Mutating a minibinder against competence protein ComFB

The binder covers a mostly helical surface of competence protein ComFB from Eubacteriales, where leucines and a tyrosine lie among charged and polar side chains. It is a 74-residue minibinder that meets this surface with its first and third helices and several loop residues.

Target sequence: MSRFKEQQKGKNMNTYHNVMETLVLQMLDEMWDTLDCCKCEKCKMDIIACTLNQLHPKYVVTKEGELYARLCELNNEHEIEIVIALTKAIKVVKDNPKHDE

Starting binder sequence: SPLFSKAELKEFRRQAFRISKRYGYNAEEGIEPPEDEEVARRGTRELLEYVKSNPLSRFYKRLIIEQLEMMLSQ

The predicted pose of the binder on its target:
């Protein structure tokens, strides 16, 4: 079941990627089944986008940089920031769903 | 989802970076693998074993384990 996967870049490209996308997708996947909100793809994407727009991006380029960023983001303050952003986004989308657009 | 304590997180990160430095990573410029591929893989494997045995939150462990396993699969 792959309901929260990042867009993967081809291995023949130099790429950069925002670690916050990984963290948000993983956090949302852990709580998704318990949320009282519309679960359609549009609402899911709106929640993700709204959450990410509240957070400072953390761009990395290499697999070692990715590891370092994940190790550094392991703290209670960053986890709380992500939960707050998710909670706000879920409320916004729940109160005003755009799934018919 | 339970948060781990600030002290437990700090100790986990300290030990993870200590293991990384033992295998030649440059912590000041980020984590860089040793030039010797076998040494780099041994360090990655040792760090993976440490993370798996640590009693930290499953959320953070899954994220770190996933990355380390991807690095070992290359």
């Amino acid at each position: 079941m792959s309901r929260f996967k990042e867009q993967q870049k081809g291995k023949n490209m130099n790429t950069y990627h925002n670690v916050m996308e990984t963290l948000v997708l993983q956090m949302l996947d852990e709580m998704w089944d318990t949320l009282d909100c519309c679960k359609c793809e549009k609402c899911k994407m709106d929640i993700i986008a709204c959450t990410l727009n509240q957070l400072h991006p953390k761009y990395v380029v290499t697999k070692e940089g990715e590891l370092y960023a994940r190790l550094c983001e392991l703290n209670n303050e960053h986890e709380i920031e992500i939960v707050i952003a998710l909670t706000k986004a879920i409320k916004v989308v729940k109160d005003n769903p755009k799934h018919d657009e | 989802s339970p948060l781990f304590s600030k002290a437990e997180l700090k100790e986990f990160r300290r030990q993870a970076f200590r293991i990384s430095k033992r295998y030649g990573y440059n912590a000041e410029e980020g984590i860089e693998p040793p030039e010797d591929e076998e040494v780099a893989r041994r360090g990655t494997r040792e760090l993976l074993e440490y993370v798996k045995s640590n009693p930290l939150s499953r959320f953070y462990k899954r994220l770190i384990i996933e990355q380390l396993e991807m690095m070992l699969s290359q």

All structures and binding effects here are computed rather than measured, so read them as predictions. Each candidate adds one mutation to the incumbent, the best binder so far, and is judged against it.

The first candidate carries Arg62→Tyr in the binder's third helix, where the arginine rests against target Gln26 and forms a salt bridge with target Asp29. The predicted effect on binding is a reduction, and the starting design stays. The tyrosine cannot be placed reliably, but removing the positive partner of an acidic residue is a plausible cause.

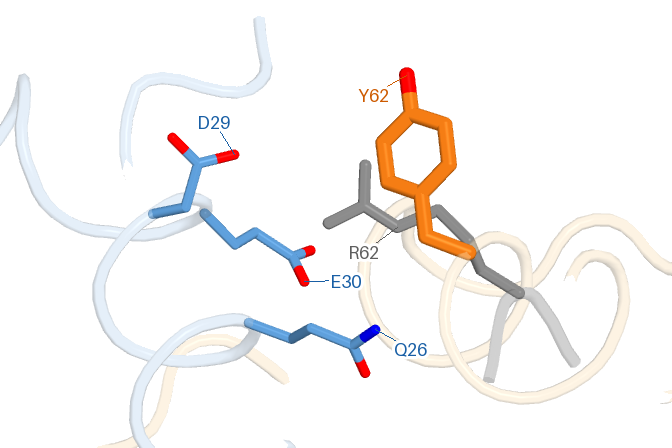
Binder Arg62→Tyr, with the old side chain in gray, the new one in orange, and target Gln26, Asp29 and Glu30 in blue. Each close-up shows one of several predicted models, with close polar atoms joined by dashes; the text goes by what most predictions agree on, which may be fewer bonds.

Farther along that helix, Met71→Val changes a residue lying against target Lys63 and Leu67. The computed verdict is that binding worsens, so methionine stays. The variant's position is uncertain, though a short, branched valine probably cannot reach as far as methionine does.

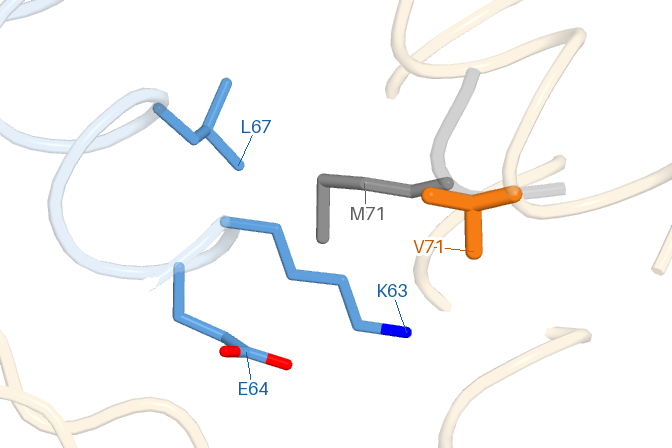
Binder Met71→Val, overlaid on the incumbent's pose, with target Lys63, Glu64 and Leu67.

Ile64→Leu, also in the third helix, alters a side chain that contacts target Arg70, Leu71 and Leu74. The verdict is greatly improved predicted binding, and this candidate becomes the incumbent. Leucine touches the same residues, so moving the branch away from the backbone may simply give a better fit. Elsewhere, binder Arg13 now leans on target Leu74 and the backbone of binder Gly30 hydrogen-bonds to target Thr62 and Gly65, while binder Ile31 and Pro33 lose contact with target Tyr68 and Glu64, respectively.

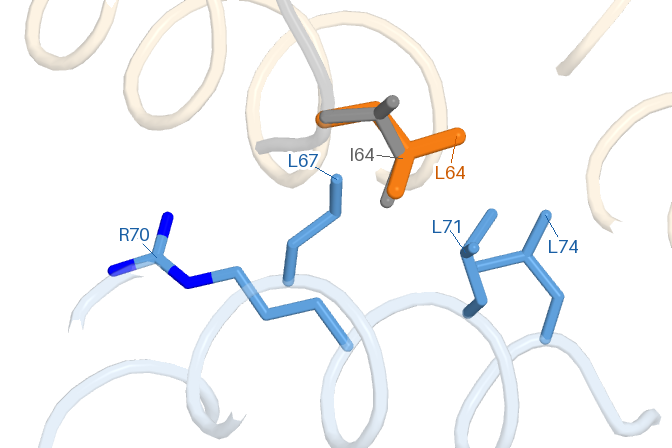
Binder Ile64→Leu with target Leu67, Arg70, Leu71 and Leu74.

In the second helix, Leu47→Phe enlarges a residue that only grazes target Leu67. Modelling suggests much poorer binding, and the mutation is dropped. No dependable bound structure emerges; the ring may be too bulky for the space between this helix and the target.

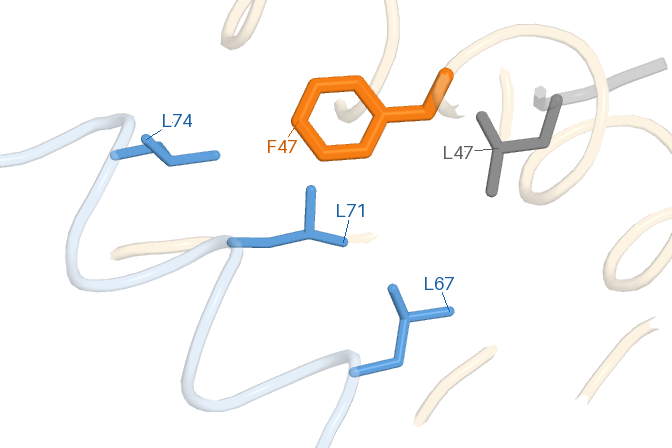
Binder Leu47→Phe with target Leu67, Leu71 and Leu74.

Met71→Glu puts an acid where methionine meets target Lys63 and Leu67. The expected effect is a large reduction in binding, so the incumbent stands. Pairing with the lysine might seem attractive, but the model gives no trustworthy arrangement. A charge beside the target's leucine probably costs more than such a pair could repay.

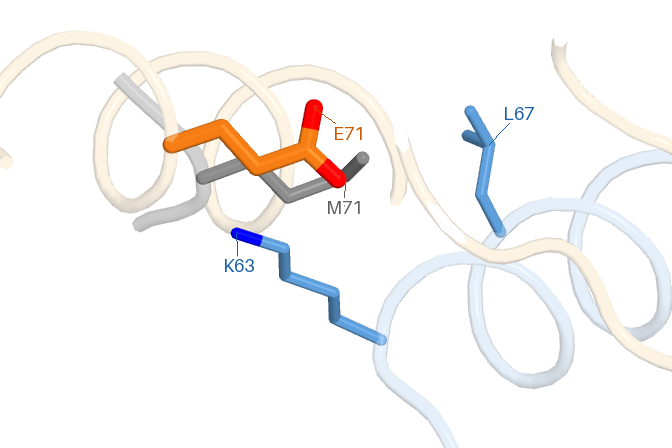
Binder Met71→Glu, overlaid on the incumbent's pose, with target Lys63 and Leu67.

Ser20→Leu, in the first helix, replaces a small polar residue with no consistent target contact. Predicted binding improves, and Leu20 joins Leu64 in the incumbent. The leucine lightly touches target Leu67 and Leu71, perhaps extending the nonpolar face over them. Loop contacts also shift: binder Ile31 meets target Glu64 and Tyr68, and binder Pro33 regains target Glu64. Binder Tyr25, Ala27 and Gly30 give up their close contacts with target Glu64, Tyr68 and Thr62, respectively.

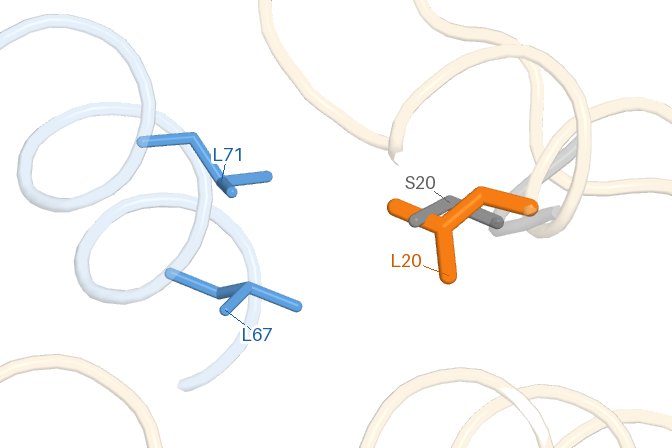
Binder Ser20→Leu with target Leu67 and Leu71.

Glu66→Arg reverses the charge of a third-helix residue that brushes target Gln26 and Arg70. The computed verdict is sharply reduced binding, and glutamate is kept. The arginine makes only faint contact with target Thr22 and Gln26, and binder Leu63 loses its backbone hydrogen bond to target Arg70. Repulsion between the neighbouring arginines may be responsible.

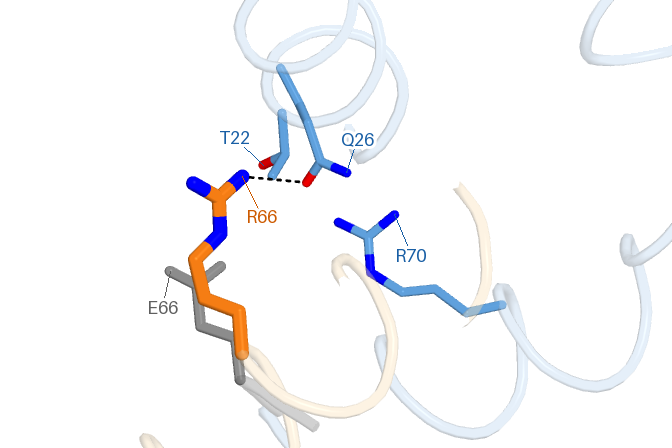
Binder Glu66→Arg with target Thr22, Gln26 and Arg70.

Ala16→Leu lengthens a first-helix side chain that just reaches target Leu71. The calculation suggests essentially unchanged binding, so alanine remains. Leucine sits more fully against target Leu71, which shows that a closer contact need not bring a predicted gain.

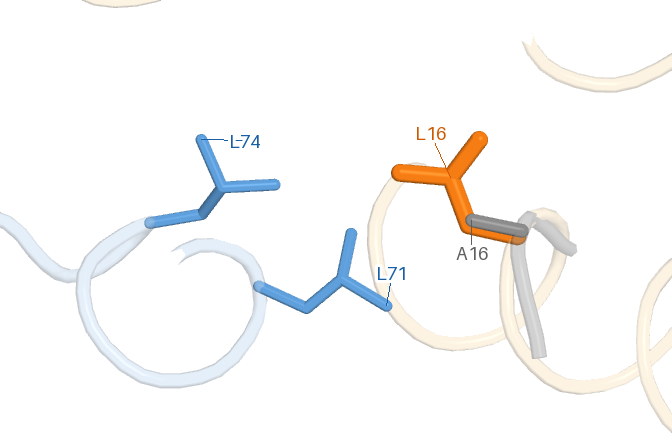
Binder Ala16→Leu with target Leu71 and Leu74.

Leu63→Thr changes a third-helix residue that lies against target Leu23 and Arg70 and has a backbone hydrogen bond to the latter. The modelled effect on binding is a reduction, and leucine stays. Threonine keeps the backbone bond and the contact with target Leu23, adding hydrogen bonds to target Gln26 and Arg70. Binder Phe17 and Phe59 gain contacts, but binder Phe12 and Arg13 no longer press on target Leu74. The new polar bonds apparently do not make up for leucine's nonpolar bulk.

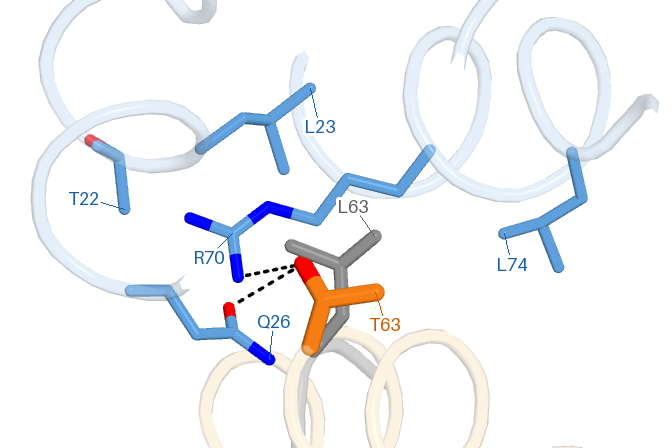
Binder Leu63→Thr with target Thr22, Leu23, Gln26, Arg70 and Leu74.

Arg62→Pro replaces the arginine that touches target Gln26 and pairs with target Asp29. Binding is predicted to worsen, and the candidate is set aside. Proline still touches the glutamine but cannot form the salt bridge, and a new bridge from binder Arg58 to target Glu30 does not appear to compensate. As with tyrosine, the missing charge is a likely cause, and proline may also strain the helix.

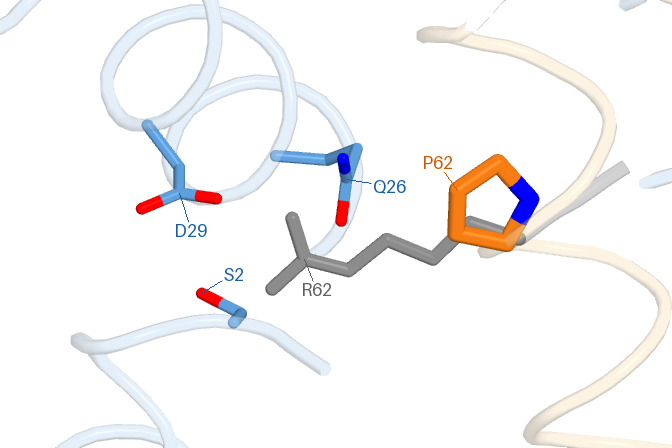
Binder Arg62→Pro with target Ser2, Gln26 and Asp29.

In the loop after the first helix, Ala27→Phe changes a residue in slight contact with target Tyr68. The verdict is improved predicted binding, and Phe27 is carried forward with Leu20 and Leu64. The new ring settles against the tyrosine, and binder Ile31 gains contact with target Gly65. Aromatic packing probably helps anchor this loop.

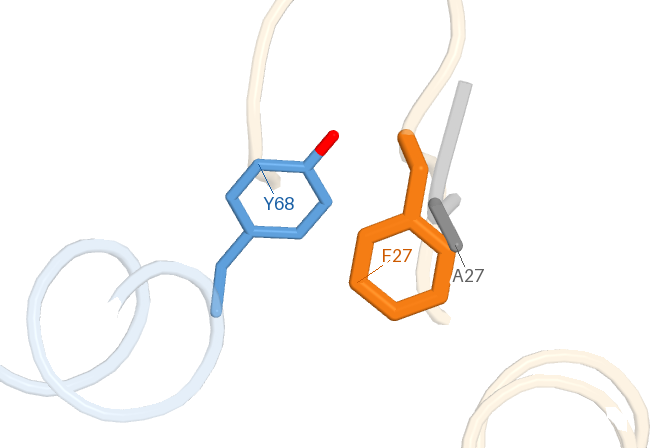
Binder Ala27→Phe with target Tyr68.

Met70→Phe introduces a ring in the third helix, where methionine skims target Lys63. Modelling suggests about the same binding, and the mutation is not adopted. Binder Met71 gains contact with target Glu64, but the ring only grazes target Lys11, Asn12 and Lys63, polar neighbours that probably offer it little.

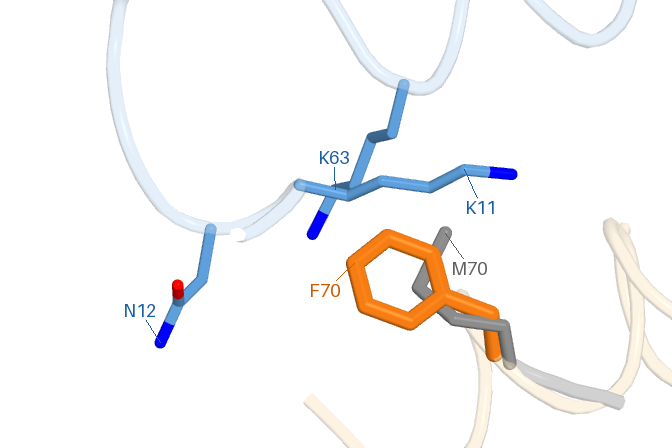
Binder Met70→Phe with target Lys11, Asn12 and Lys63.

Leu63→Val shortens the side chain that meets target Leu23 and Arg70. The predicted effect is a large reduction in binding, so leucine is retained. Valine touches target Leu23, Gln26 and Leu74 and keeps the backbone bond to target Arg70, but no longer packs against that arginine. Binder Leu9 and Arg13 lose their packing with target Leu74, and a hydrogen bond to target Gln26 passes from binder Phe59 to binder Glu66. Valine and threonine are both short and branched next to the backbone, which may suit this helical site poorly; threonine's hydrogen bonds could explain its smaller penalty.

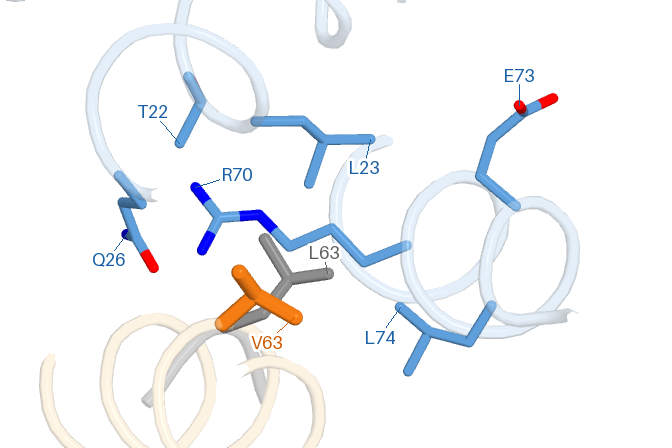
Binder Leu63→Val with target Thr22, Leu23, Gln26, Arg70, Glu73 and Leu74.

Met71→Ser places a small polar residue where methionine spans target Lys63 and Leu67. Computed binding worsens greatly, and the incumbent holds. Serine scarcely reaches the lysine and loses the leucine. Among other shifts, binder Ile31 picks up target Leu67 while binder Phe27 loses target Tyr68. Taken with valine and glutamate, this points to a need for both length and nonpolar character.

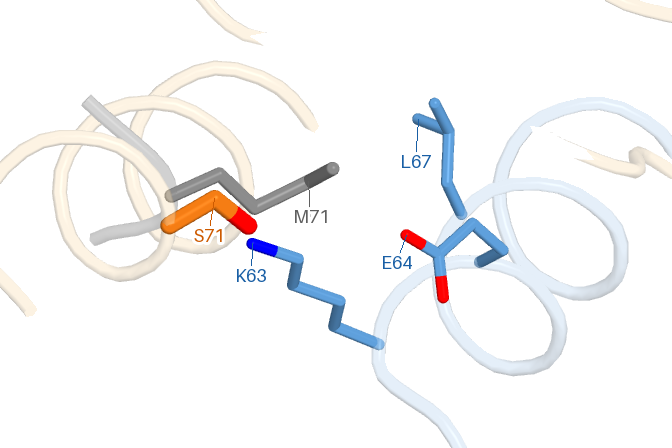
Binder Met71→Ser with target Lys63, Glu64 and Leu67.

Gln67→Phe replaces a third-helix glutamine that hydrogen-bonds to the backbone of target Lys63 and lies along target Glu66, Leu67 and Arg70. The modelled verdict is reduced binding, so glutamine stays. The ring contacts the same residues but cannot make the hydrogen bond, which probably accounts for the loss. Binder Arg13 also stops packing against target Leu74, although binder Phe59 gains target Leu23.

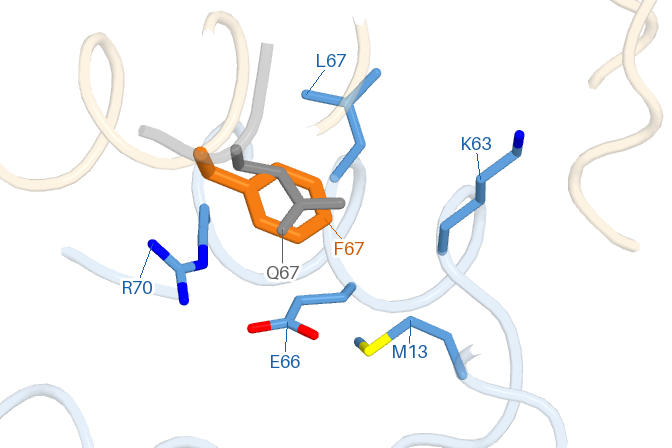
Binder Gln67→Phe with target Met13, Lys63, Glu66, Leu67 and Arg70.

Glu66→Asp shortens the binder acid that now sits at the fringe of target Met1 and Arg70. The calculation suggests little change in binding, and glutamate remains. Aspartate keeps a light contact with target Arg70. Set beside the arginine variant, this implies that charge matters more here than length.

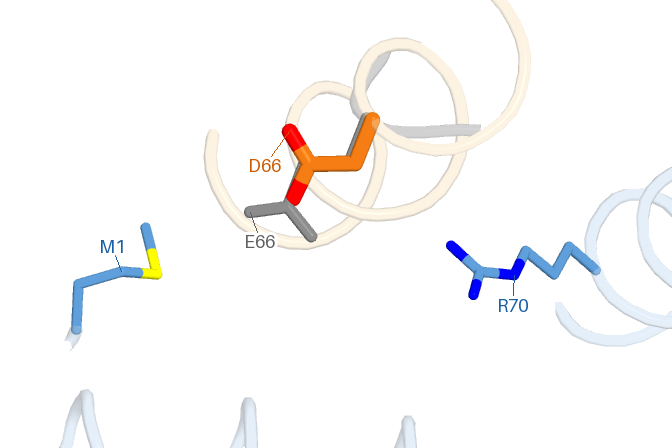
Binder Glu66→Asp with target Met1 and Arg70.

Thr44→Ile alters a second-helix residue with no lasting target contact. The expected effect on binding is roughly neutral, so threonine is kept. Isoleucine just reaches target Leu67, binder Glu66 forms a salt bridge with target Arg70, and binder Met71 meets target Glu64. The contacts do not explain why no gain follows.

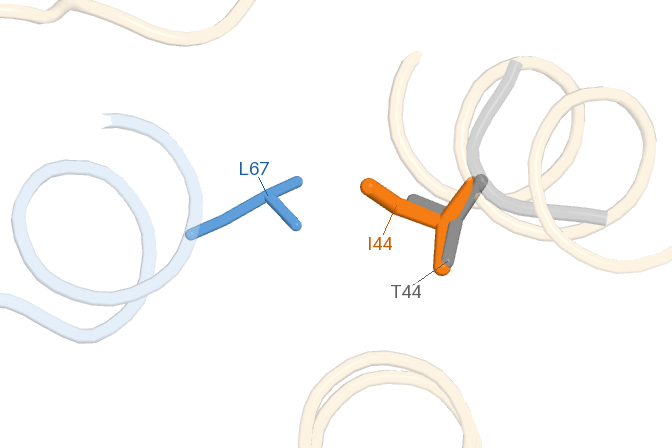
Binder Thr44→Ile with target Leu67.

Leu68→Phe enlarges a third-helix residue resting on target Leu67. Predicted binding is much worse, and leucine stays. The ring still meets that target leucine, and binder Phe4 and Phe59 gain contacts, but binder Arg13 and Ile31 lose their packing with target Leu74 and Gly65, respectively. The extra bulk may disturb how the binder seats itself.

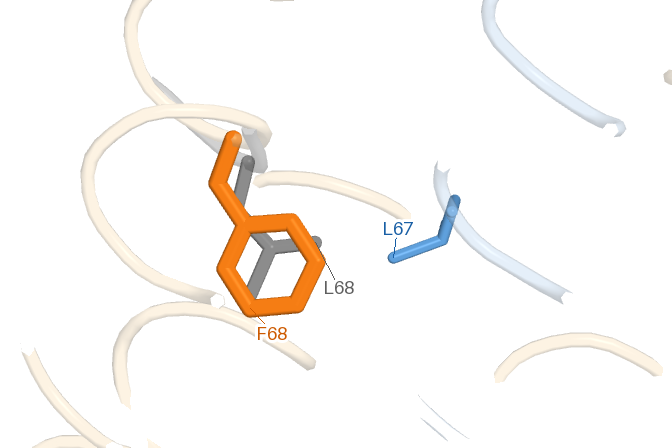
Binder Leu68→Phe with target Leu67.

The best design overall combines Ser20→Leu, Ala27→Phe and Ile64→Leu. It is predicted to bind far better than the starting design, and its interface is modelled with confidence.

Final binder sequence: SPLFSKAELKEFRRQAFRILKRYGYNFEEGIEPPEDEEVARRGTRELLEYVKSNPLSRFYKRLLIEQLEMMLSQ

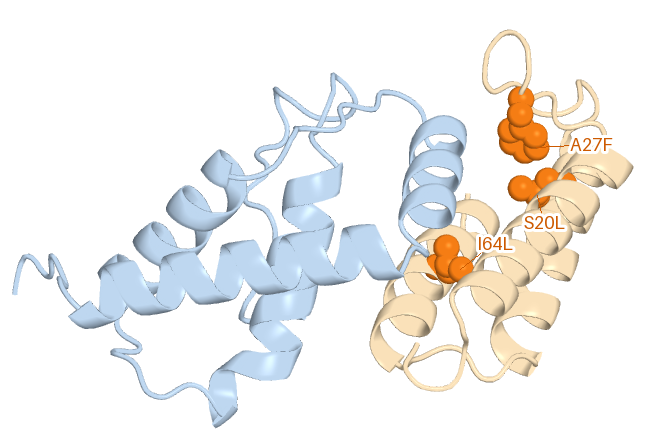
The final complex, with the target in pale blue, the binder in pale orange, and the changed side chains Leu20, Phe27 and Leu64 as orange spheres.

The predictions favor a binder that covers target Leu67, Leu71 and Leu74 with well-fitted nonpolar side chains. On the binder, that means leucine at positions 20, 47, 64 and 68 and a long methionine at 71, supported by Leu9, Phe12, Arg13 and Phe17 in the first helix. They also favor an aromatic ring at binder position 27 against target Tyr68, and leucine at binder position 63 against target Leu23 and Arg70.

Around this core, the preferred binder residues are Arg62 for salt bridges with target Asp29 and Glu30, Gln67 for its hydrogen bond to the backbone of target Lys63, and either acid at binder position 66 near target Arg70. Binder Phe59 and Tyr60 add packing and hydrogen bonds, though no candidate tests them. The changes to avoid in the binder are phenylalanine at 47, 67 or 68, short branched residues at 63, short or acidic residues at 71, loss of the positive charge at 62, and arginine at 66. The larger nonpolar side chains tried at binder positions 16, 44 and 70 bring no predicted benefit.